A tyrosine sits amid a patch of valines and leucines on a bacterial RNA polymerase sigma-70 factor of the ECF subfamily, with charged residues scattered around the rim. That patch is the target for a 63-residue helical minibinder.

The target sequence is: MFEPERLYDLYFDTVYKVCFLYMKNPEDTKDMVQETFYQMLHKPFNYESDEKTKAWLIVCASNICKNNLKKWWKKQTVSYDEEIGNQVEMSTTDDYANDVYQSVMALEEKYSIPIYLYYYEGYSTIEIAKMLNSKPSTIQTRLAKAREILKMELE

The binder starts as: MSEREERRIEANVRFLSRFLEDISGGLSEEELEELREELERLFRRPGVDKKDVLRYYVRRYSR

In silico complex, binder last:
């Protein structure tokens, strides 16, 4: 049933995780999450199922984050102090620090997003390719690389 | 146990079992089922560091 509060409660964590993989810091992530759910409430949206709504939210969040990152005037902030840039302060959000998700966060988003969607959310490579407007072969290659990086970092 | 925590456990088990199957070169259905059951028991235990569990199994299955 389309009930905005229920859908927000159900998918907030998913949307937050997707946005964080792109933005890499809590402040920008919260802005992207707010924009994502704002669009769900204010754009024409035909609810069909909870599962399709989840996929729509992931695509929406991904596009919002990508567009934000493409603004090349966005380099005014000194966001990479070397001691700060690695930490992101993931301990800010509840249980994320003890989640398997923590290992995925260390990857570049071209690897972390596909590996999150494939292994954590359970989408197929064909579904991920459609969601990210990519080819399945590209997703397969990125997953293979992501697996190798994770293996090396966890050994 | 809350519904949110149940979803988190299921997601962690799903992630790790699928990831281990891929990096090991494949597991039989029996091996997968045993792995999932083991992971569910571990992730339900209070005080288990899920990152340590991930590290242990990745090292074990990478060979």

The structures here are computer predictions, and the outcomes are calculated from their interfaces rather than measured.

The tyrosine is the target's Tyr119. The binder's first helix lays Phe15, Arg18, Phe19 and Asp22 against it, while its third helix reaches the target's Gln102, Leu154 and Glu155. Each mutant is compared with the parent, meaning the best design so far, and every swap is in the binder.

What does N12A+F15Y do to the first helix? The mutant ranks worse. The binder's Asn12 rests against the target's Val100, which alanine hardly reaches. Tyr15 keeps the phenylalanine's neighbors, the target's Val100, Val104, Tyr119 and Tyr120, but brings a hydroxyl into mostly greasy surroundings. Either change could be the cost.

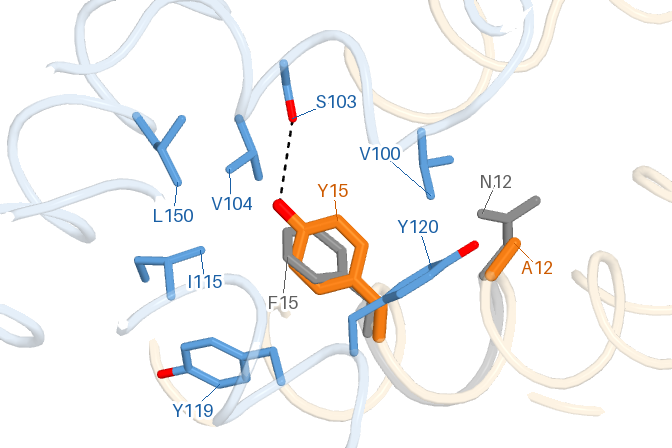
F15Y and N12A near the target's Val100, Val104, Tyr119 and Tyr120, with old side chains in gray, new ones in orange and target residues in blue. Only one of the repeated predictions is pictured each time, with dashes for its possible hydrogen bonds; the text follows the consensus of the predictions, so the two can differ.

How does F19K+K51E fare? It ranks far worse, and the prediction cannot place the binder reliably. In the parent, Phe19 lies against the target's Tyr119, Arg147 and Leu150, and Lys51 against its Gln102. A lysine at 19 would put positive charge beside an arginine and a leucine, plausibly a poor fit, though the charge reversal at 51 may contribute.

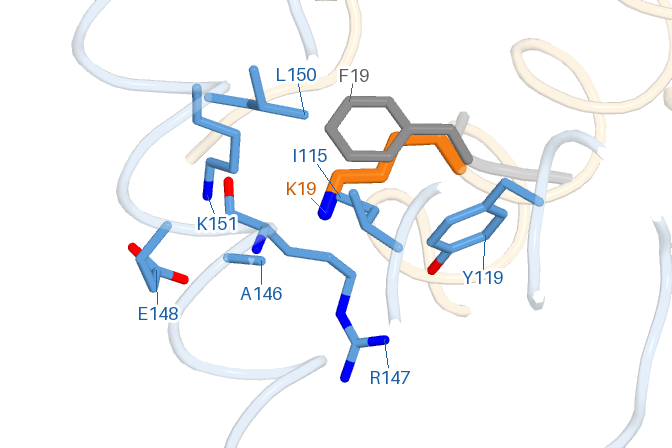
F19K laid onto the parent's pose, near the target's Tyr119, Arg147 and Leu150.

What about R7Q+D22N? This pair ranks worse. Binder position 7 only grazes the target's Leu10, before and after. Asn22 preserves the aspartate's hydrogen bond to the target's Tyr119, but a neutral amide cannot keep the salt bridge to its Arg147. That missing charge pair is the likeliest explanation.

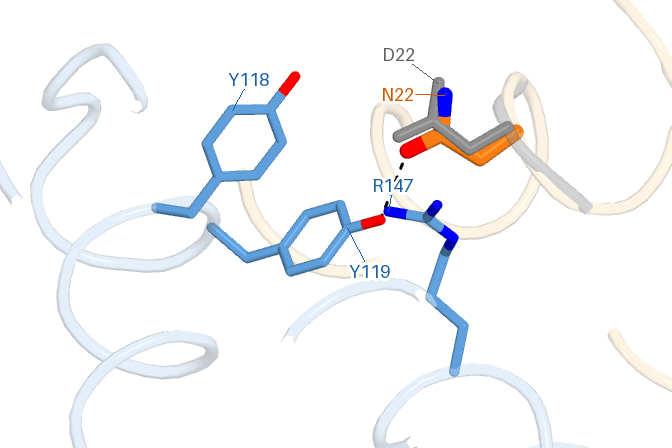
D22N beside the target's Tyr118, Tyr119 and Arg147.

Where does F19I+S62Y land? Far worse than the parent, with no dependable binding arrangement. Isoleucine is hydrophobic, but its branched shape may not replace the flat face of the binder's Phe19. Tyrosine also displaces the small Ser62, which hydrogen-bonds to the target's Glu155, so the ring's loss is not the only suspect.

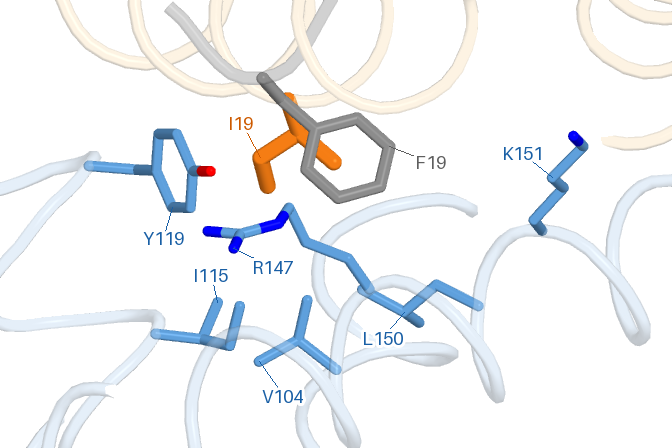
F19I among the target's Tyr119, Arg147, Leu150 and Lys151.

How does the third helix respond to K50H+L54D? The design ranks worse. The binder's Leu54 leans on the target's Leu154, whereas aspartate, short and charged, scarcely meets it. His50 loses the lysine's faint contact with the target's Asn98 and Val100. The binder also shifts, and its Val58 leaves the target's Lys151, suggesting that the leucine pairing helps seat this helix.

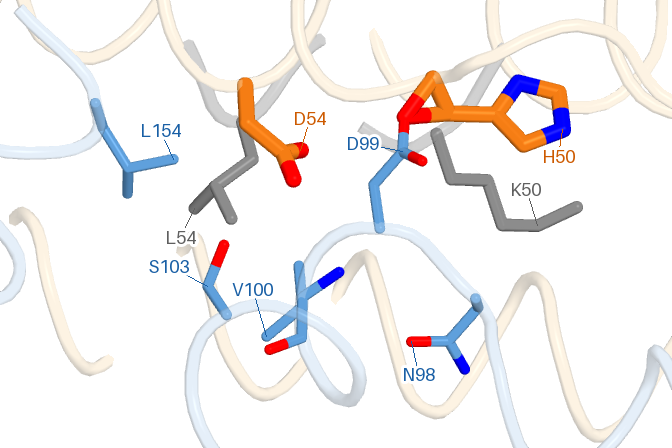
L54D and K50H with the target's Asn98, Val100 and Leu154.

What comes of F15V+R59Y? A worse ranking. Val15 still touches the target's Tyr119 and Tyr120 but no longer reaches Val100 or Val104, probably leaving that hollow underfilled. Tyr59 gives up the arginine's contact with the target's Glu155. Elsewhere, the binder's Arg8 loses its salt bridge to Asp99, and its Ala11 comes away from Tyr120.

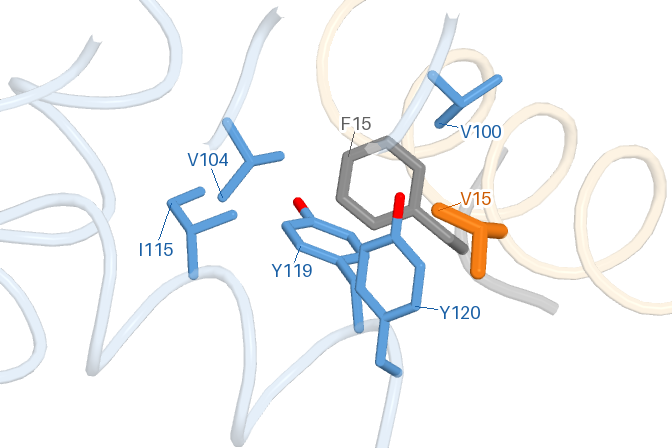
F15V facing the target's Val100, Val104, Tyr119 and Tyr120.

And R8Y+A11G? The ranking is about the same, and the parent stays. Tyr8 trades salt bridges with the target's Asp95 and Asp99 for simple contact with Asp99. Gly11 only brushes Tyr120, and the binder's Asn12 slips off Val100. New bonds may compensate: the binder's Arg4 pairs with Asp95, and the backbone of its Phe15 hydrogen-bonds to that of Tyr119.

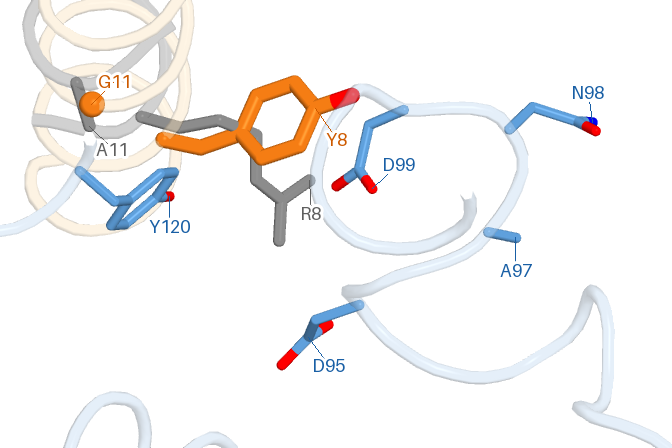
R8Y and A11G near the target's Asp95, Asp99 and Tyr120.

What happens with R8F+F15L? This mutant ranks far worse, and its position on the target is uncertain. Phenylalanine cannot make the salt bridges of the binder's Arg8, and leucine lacks the broad ring of its Phe15. Since an aromatic residue at 8 was tolerated in the previous mutant, suspicion leans toward position 15.

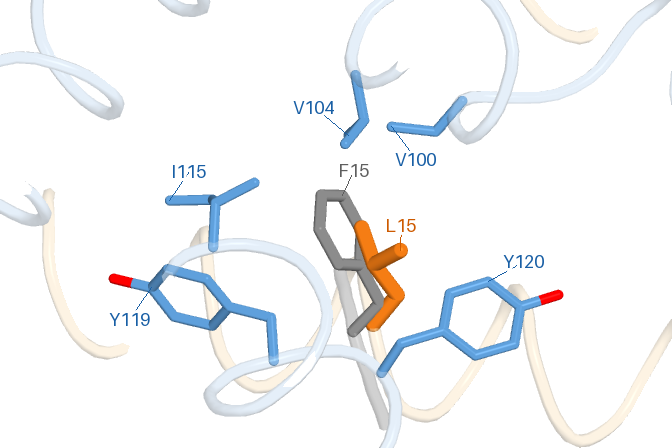
F15L with the target's Val100, Val104, Tyr119 and Tyr120.

How does R14K+F15Y compare? It ranks worse. The binder's Arg14 hydrogen-bonds to the backbone of the target's Tyr120, and lysine keeps the charge but loses the bond. Tyr15 again retains the ring's contacts. Gains elsewhere, including the binder's Phe43 against the target's Val100, evidently fall short. Both Tyr15 mutants trail the parent, though neither tests the hydroxyl alone.

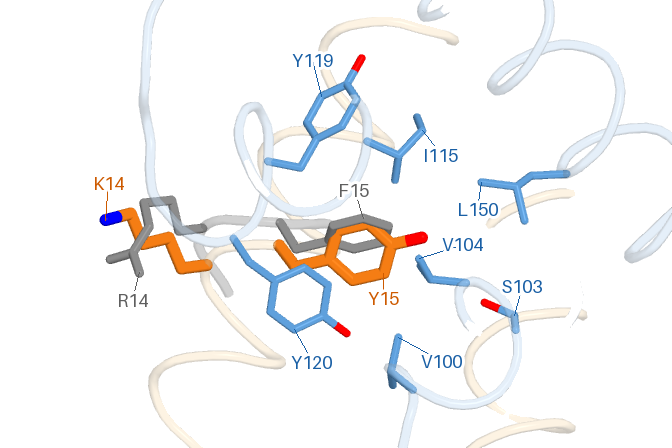
F15Y and R14K around the target's Val100, Val104, Tyr119 and Tyr120.

What is the effect of K50R+V58I? The result is worse than the parent. Arg50 settles against the target's Asn98, which lysine only skimmed. Ile58 meets the same Lys151 and Leu154 as valine, and the binder's Arg4 gains a salt bridge to the target's Asp95. These contacts do not explain the drop.

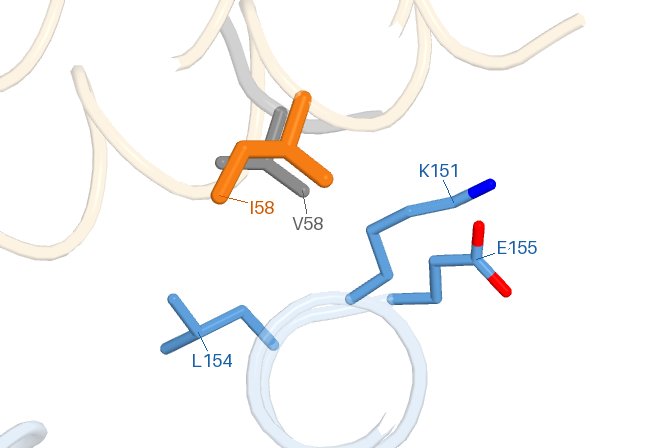
V58I next to the target's Lys151, Leu154 and Glu155.

How does R8Y+R59L turn out? It too ranks worse. Tyr8 lies against the target's Tyr96 and Asp99 without the arginine's salt bridges. Leu59 has no lasting contact, and the binder's Ile23 parts from the target's Lys151. Both replacements for Arg59 lose touch with Glu155, hinting that this acidic residue prefers a long, positive neighbor.

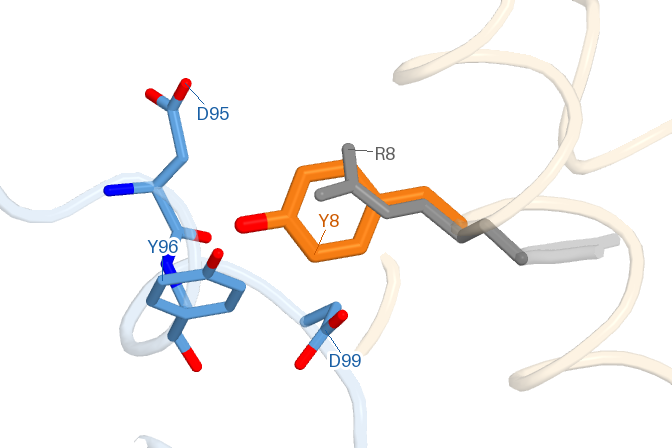
R8Y beside the target's Asp95, Tyr96 and Asp99.

What does A11L+R14I bring? Another worse ranking. Leu11 rests on the target's Tyr120 just as alanine did. Ile14 has no side-chain donor to replace the arginine's hydrogen bond to the Tyr120 backbone, and only grazes Tyr119. As with lysine at 14, the lost bond is a plausible cause.

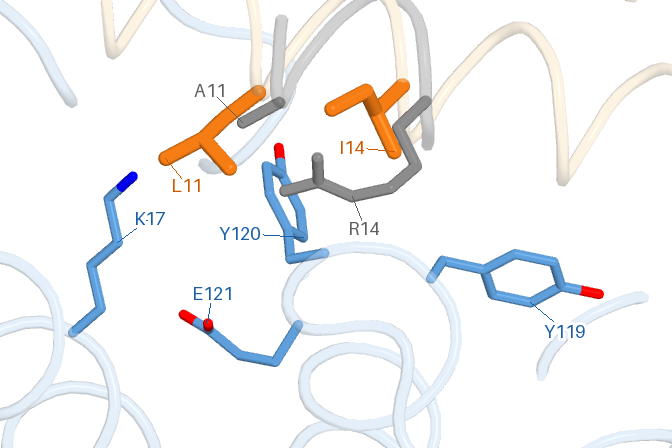
A11L and R14I near the target's Tyr119, Tyr120 and Glu121.

What about A11H+K51V? The mutant ranks far better and becomes the parent. His11 keeps the contact with the target's Tyr120 and adds a hydrogen bond to Glu121, something alanine, glycine and leucine side chains cannot offer. Val51 sits only lightly near Asp99, Val100 and Gln102, where lysine pressed on Gln102. The binder's Arg14 now meets Glu121, and its Phe15 gains Leu150 and a backbone hydrogen bond with Tyr119. The first helix seems to sit more snugly, but either swap could be responsible.

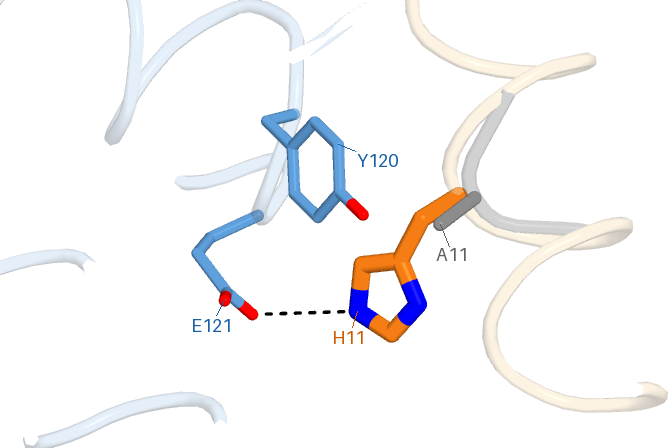
A11H with the target's Tyr120 and Glu121.

How does this parent take R18I+D22F? The pair ranks far worse, leaving no trustworthy model of the complex. In the parent, Arg18 hydrogen-bonds to the backbone of the target's Tyr118 and Gly122, while Asp22 bonds to Tyr119 and Arg147. Hydrophobic side chains can do neither job and probably leave these polar groups without partners.

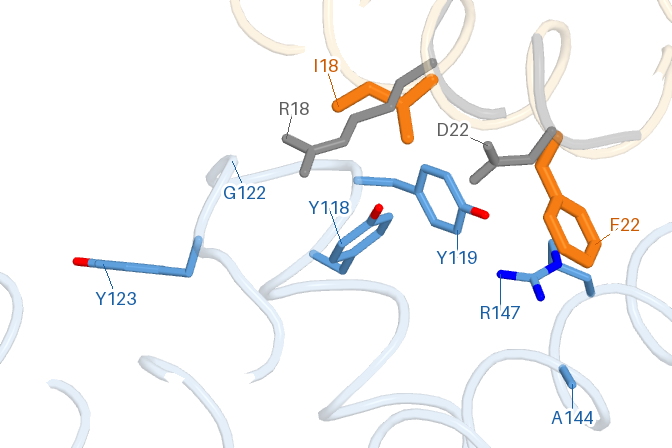
D22F and R18I laid onto the parent's pose, near the target's Tyr118, Tyr119, Gly122 and Arg147.

Where does R14L+I23P rank? Far worse, again without a convincing placement. Leucine removes the hydrogen bond from the binder's Arg14 to the target's Tyr120 backbone. Proline replaces Ile23, which touches the target's Lys151, and lacks the backbone NH a helix relies on. A distorted helix could explain why this fall exceeds those of the other position 14 mutants.

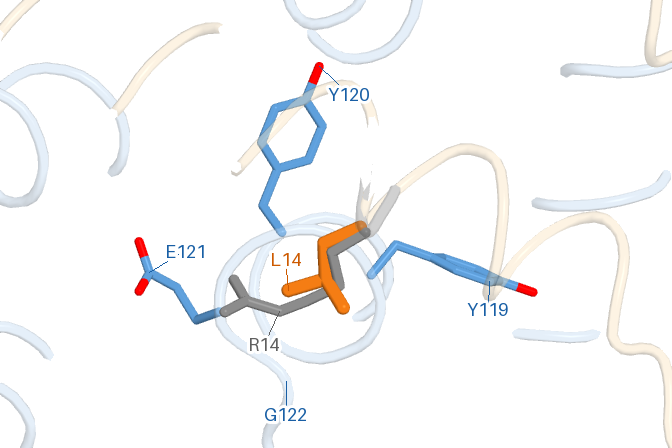
R14L beside the target's Tyr119, Tyr120 and Glu121.

What follows from K50A+R60K? This one ranks better and takes over as parent. The binder's Lys50 touched the target's Asn98 and bonded to it through its backbone. Ala50 nestles against Asn98, Asp99 and Val100, with a backbone hydrogen bond to Ala97. Position 60 makes no steady contact either way. The binder's Arg8 and Asn12 gain bonds to the Asn98 backbone, although His11 lets go of Glu121 and Asn12 of Asp99. A small residue at 50 may let this target loop approach more closely, consistent with the poorer histidine and arginine mutants.

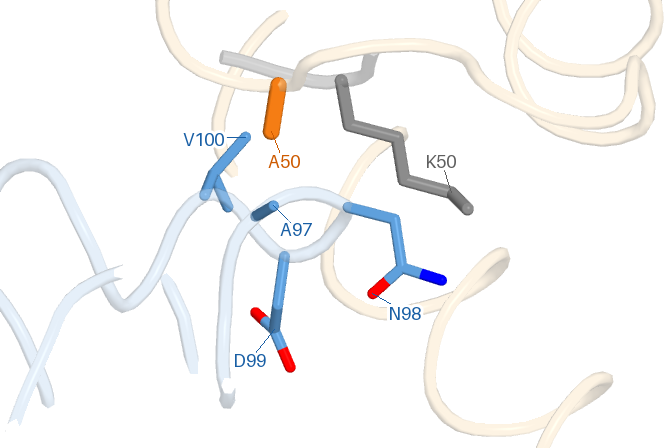
K50A against the target's Ala97, Asn98, Asp99 and Val100.

And what does E6R+L16V do? It ranks better, and both swaps are kept. Binder position 6 has no regular contact with the target as glutamate or arginine. Val16 just brushes the target's Val100, where leucine had no steady contact. So small a difference at the interface leaves the gain unexplained.

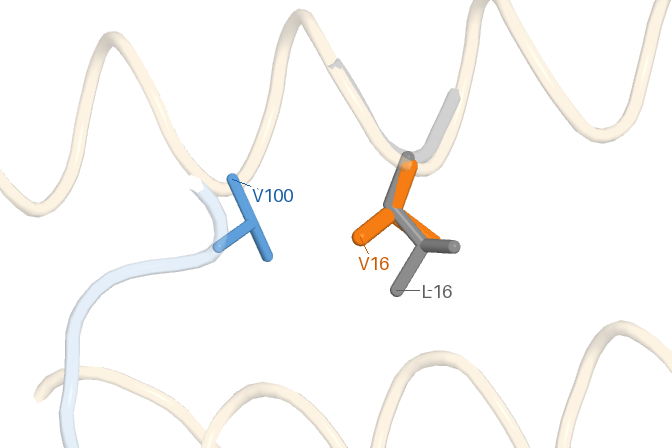
L16V near the target's Val100.

That mutant is the best overall. It carries E6R+A11H+L16V+K50A+K51V+R60K, ranks far better than the starting design, and has a confidently predicted interface.

Its sequence is: MSERERRRIEHNVRFVSRFLEDISGGLSEEELEELREELERLFRRPGVDAVDVLRYYVRKYSR

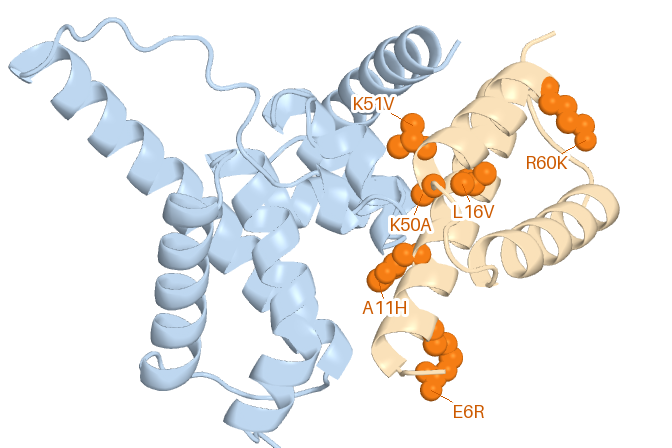
The whole final complex, with the target in pale blue, the binder in pale orange and the side chains that differ from the start as orange spheres.

So what does this target want? With swaps made in pairs, each preference is an inference, but the predictions favor a phenylalanine core. The binder's Phe15 covers the target's Val100, Val104, Tyr119, Tyr120 and Leu150, and its Phe19 lies against Tyr119, Arg147 and Leu150. Around them, the models favor polar side chains with specific partners: Asp22 for the target's Tyr119 and Arg147, Arg14 for the Tyr120 backbone, Asn12 for the backbone at Asn98 and Val100, and Arg18 alongside Tyr118 and Tyr119. Histidine suits binder position 11 beside Tyr120, though its bond to Glu121 does not last.

On the third helix, the predictions favor small nonpolar residues at 50 and 51, near the target's stretch from Ala97 to Ser103. They also favor Leu54 and Val58 against the target's Leu154, with Arg59 and neighboring Ser62 at Glu155. The changes they discourage are replacing either core phenylalanine, making positions 14, 18 or 22 hydrophobic, removing the charge at 22, adding bulk at 50 or an acid at 54, and putting proline in the first helix.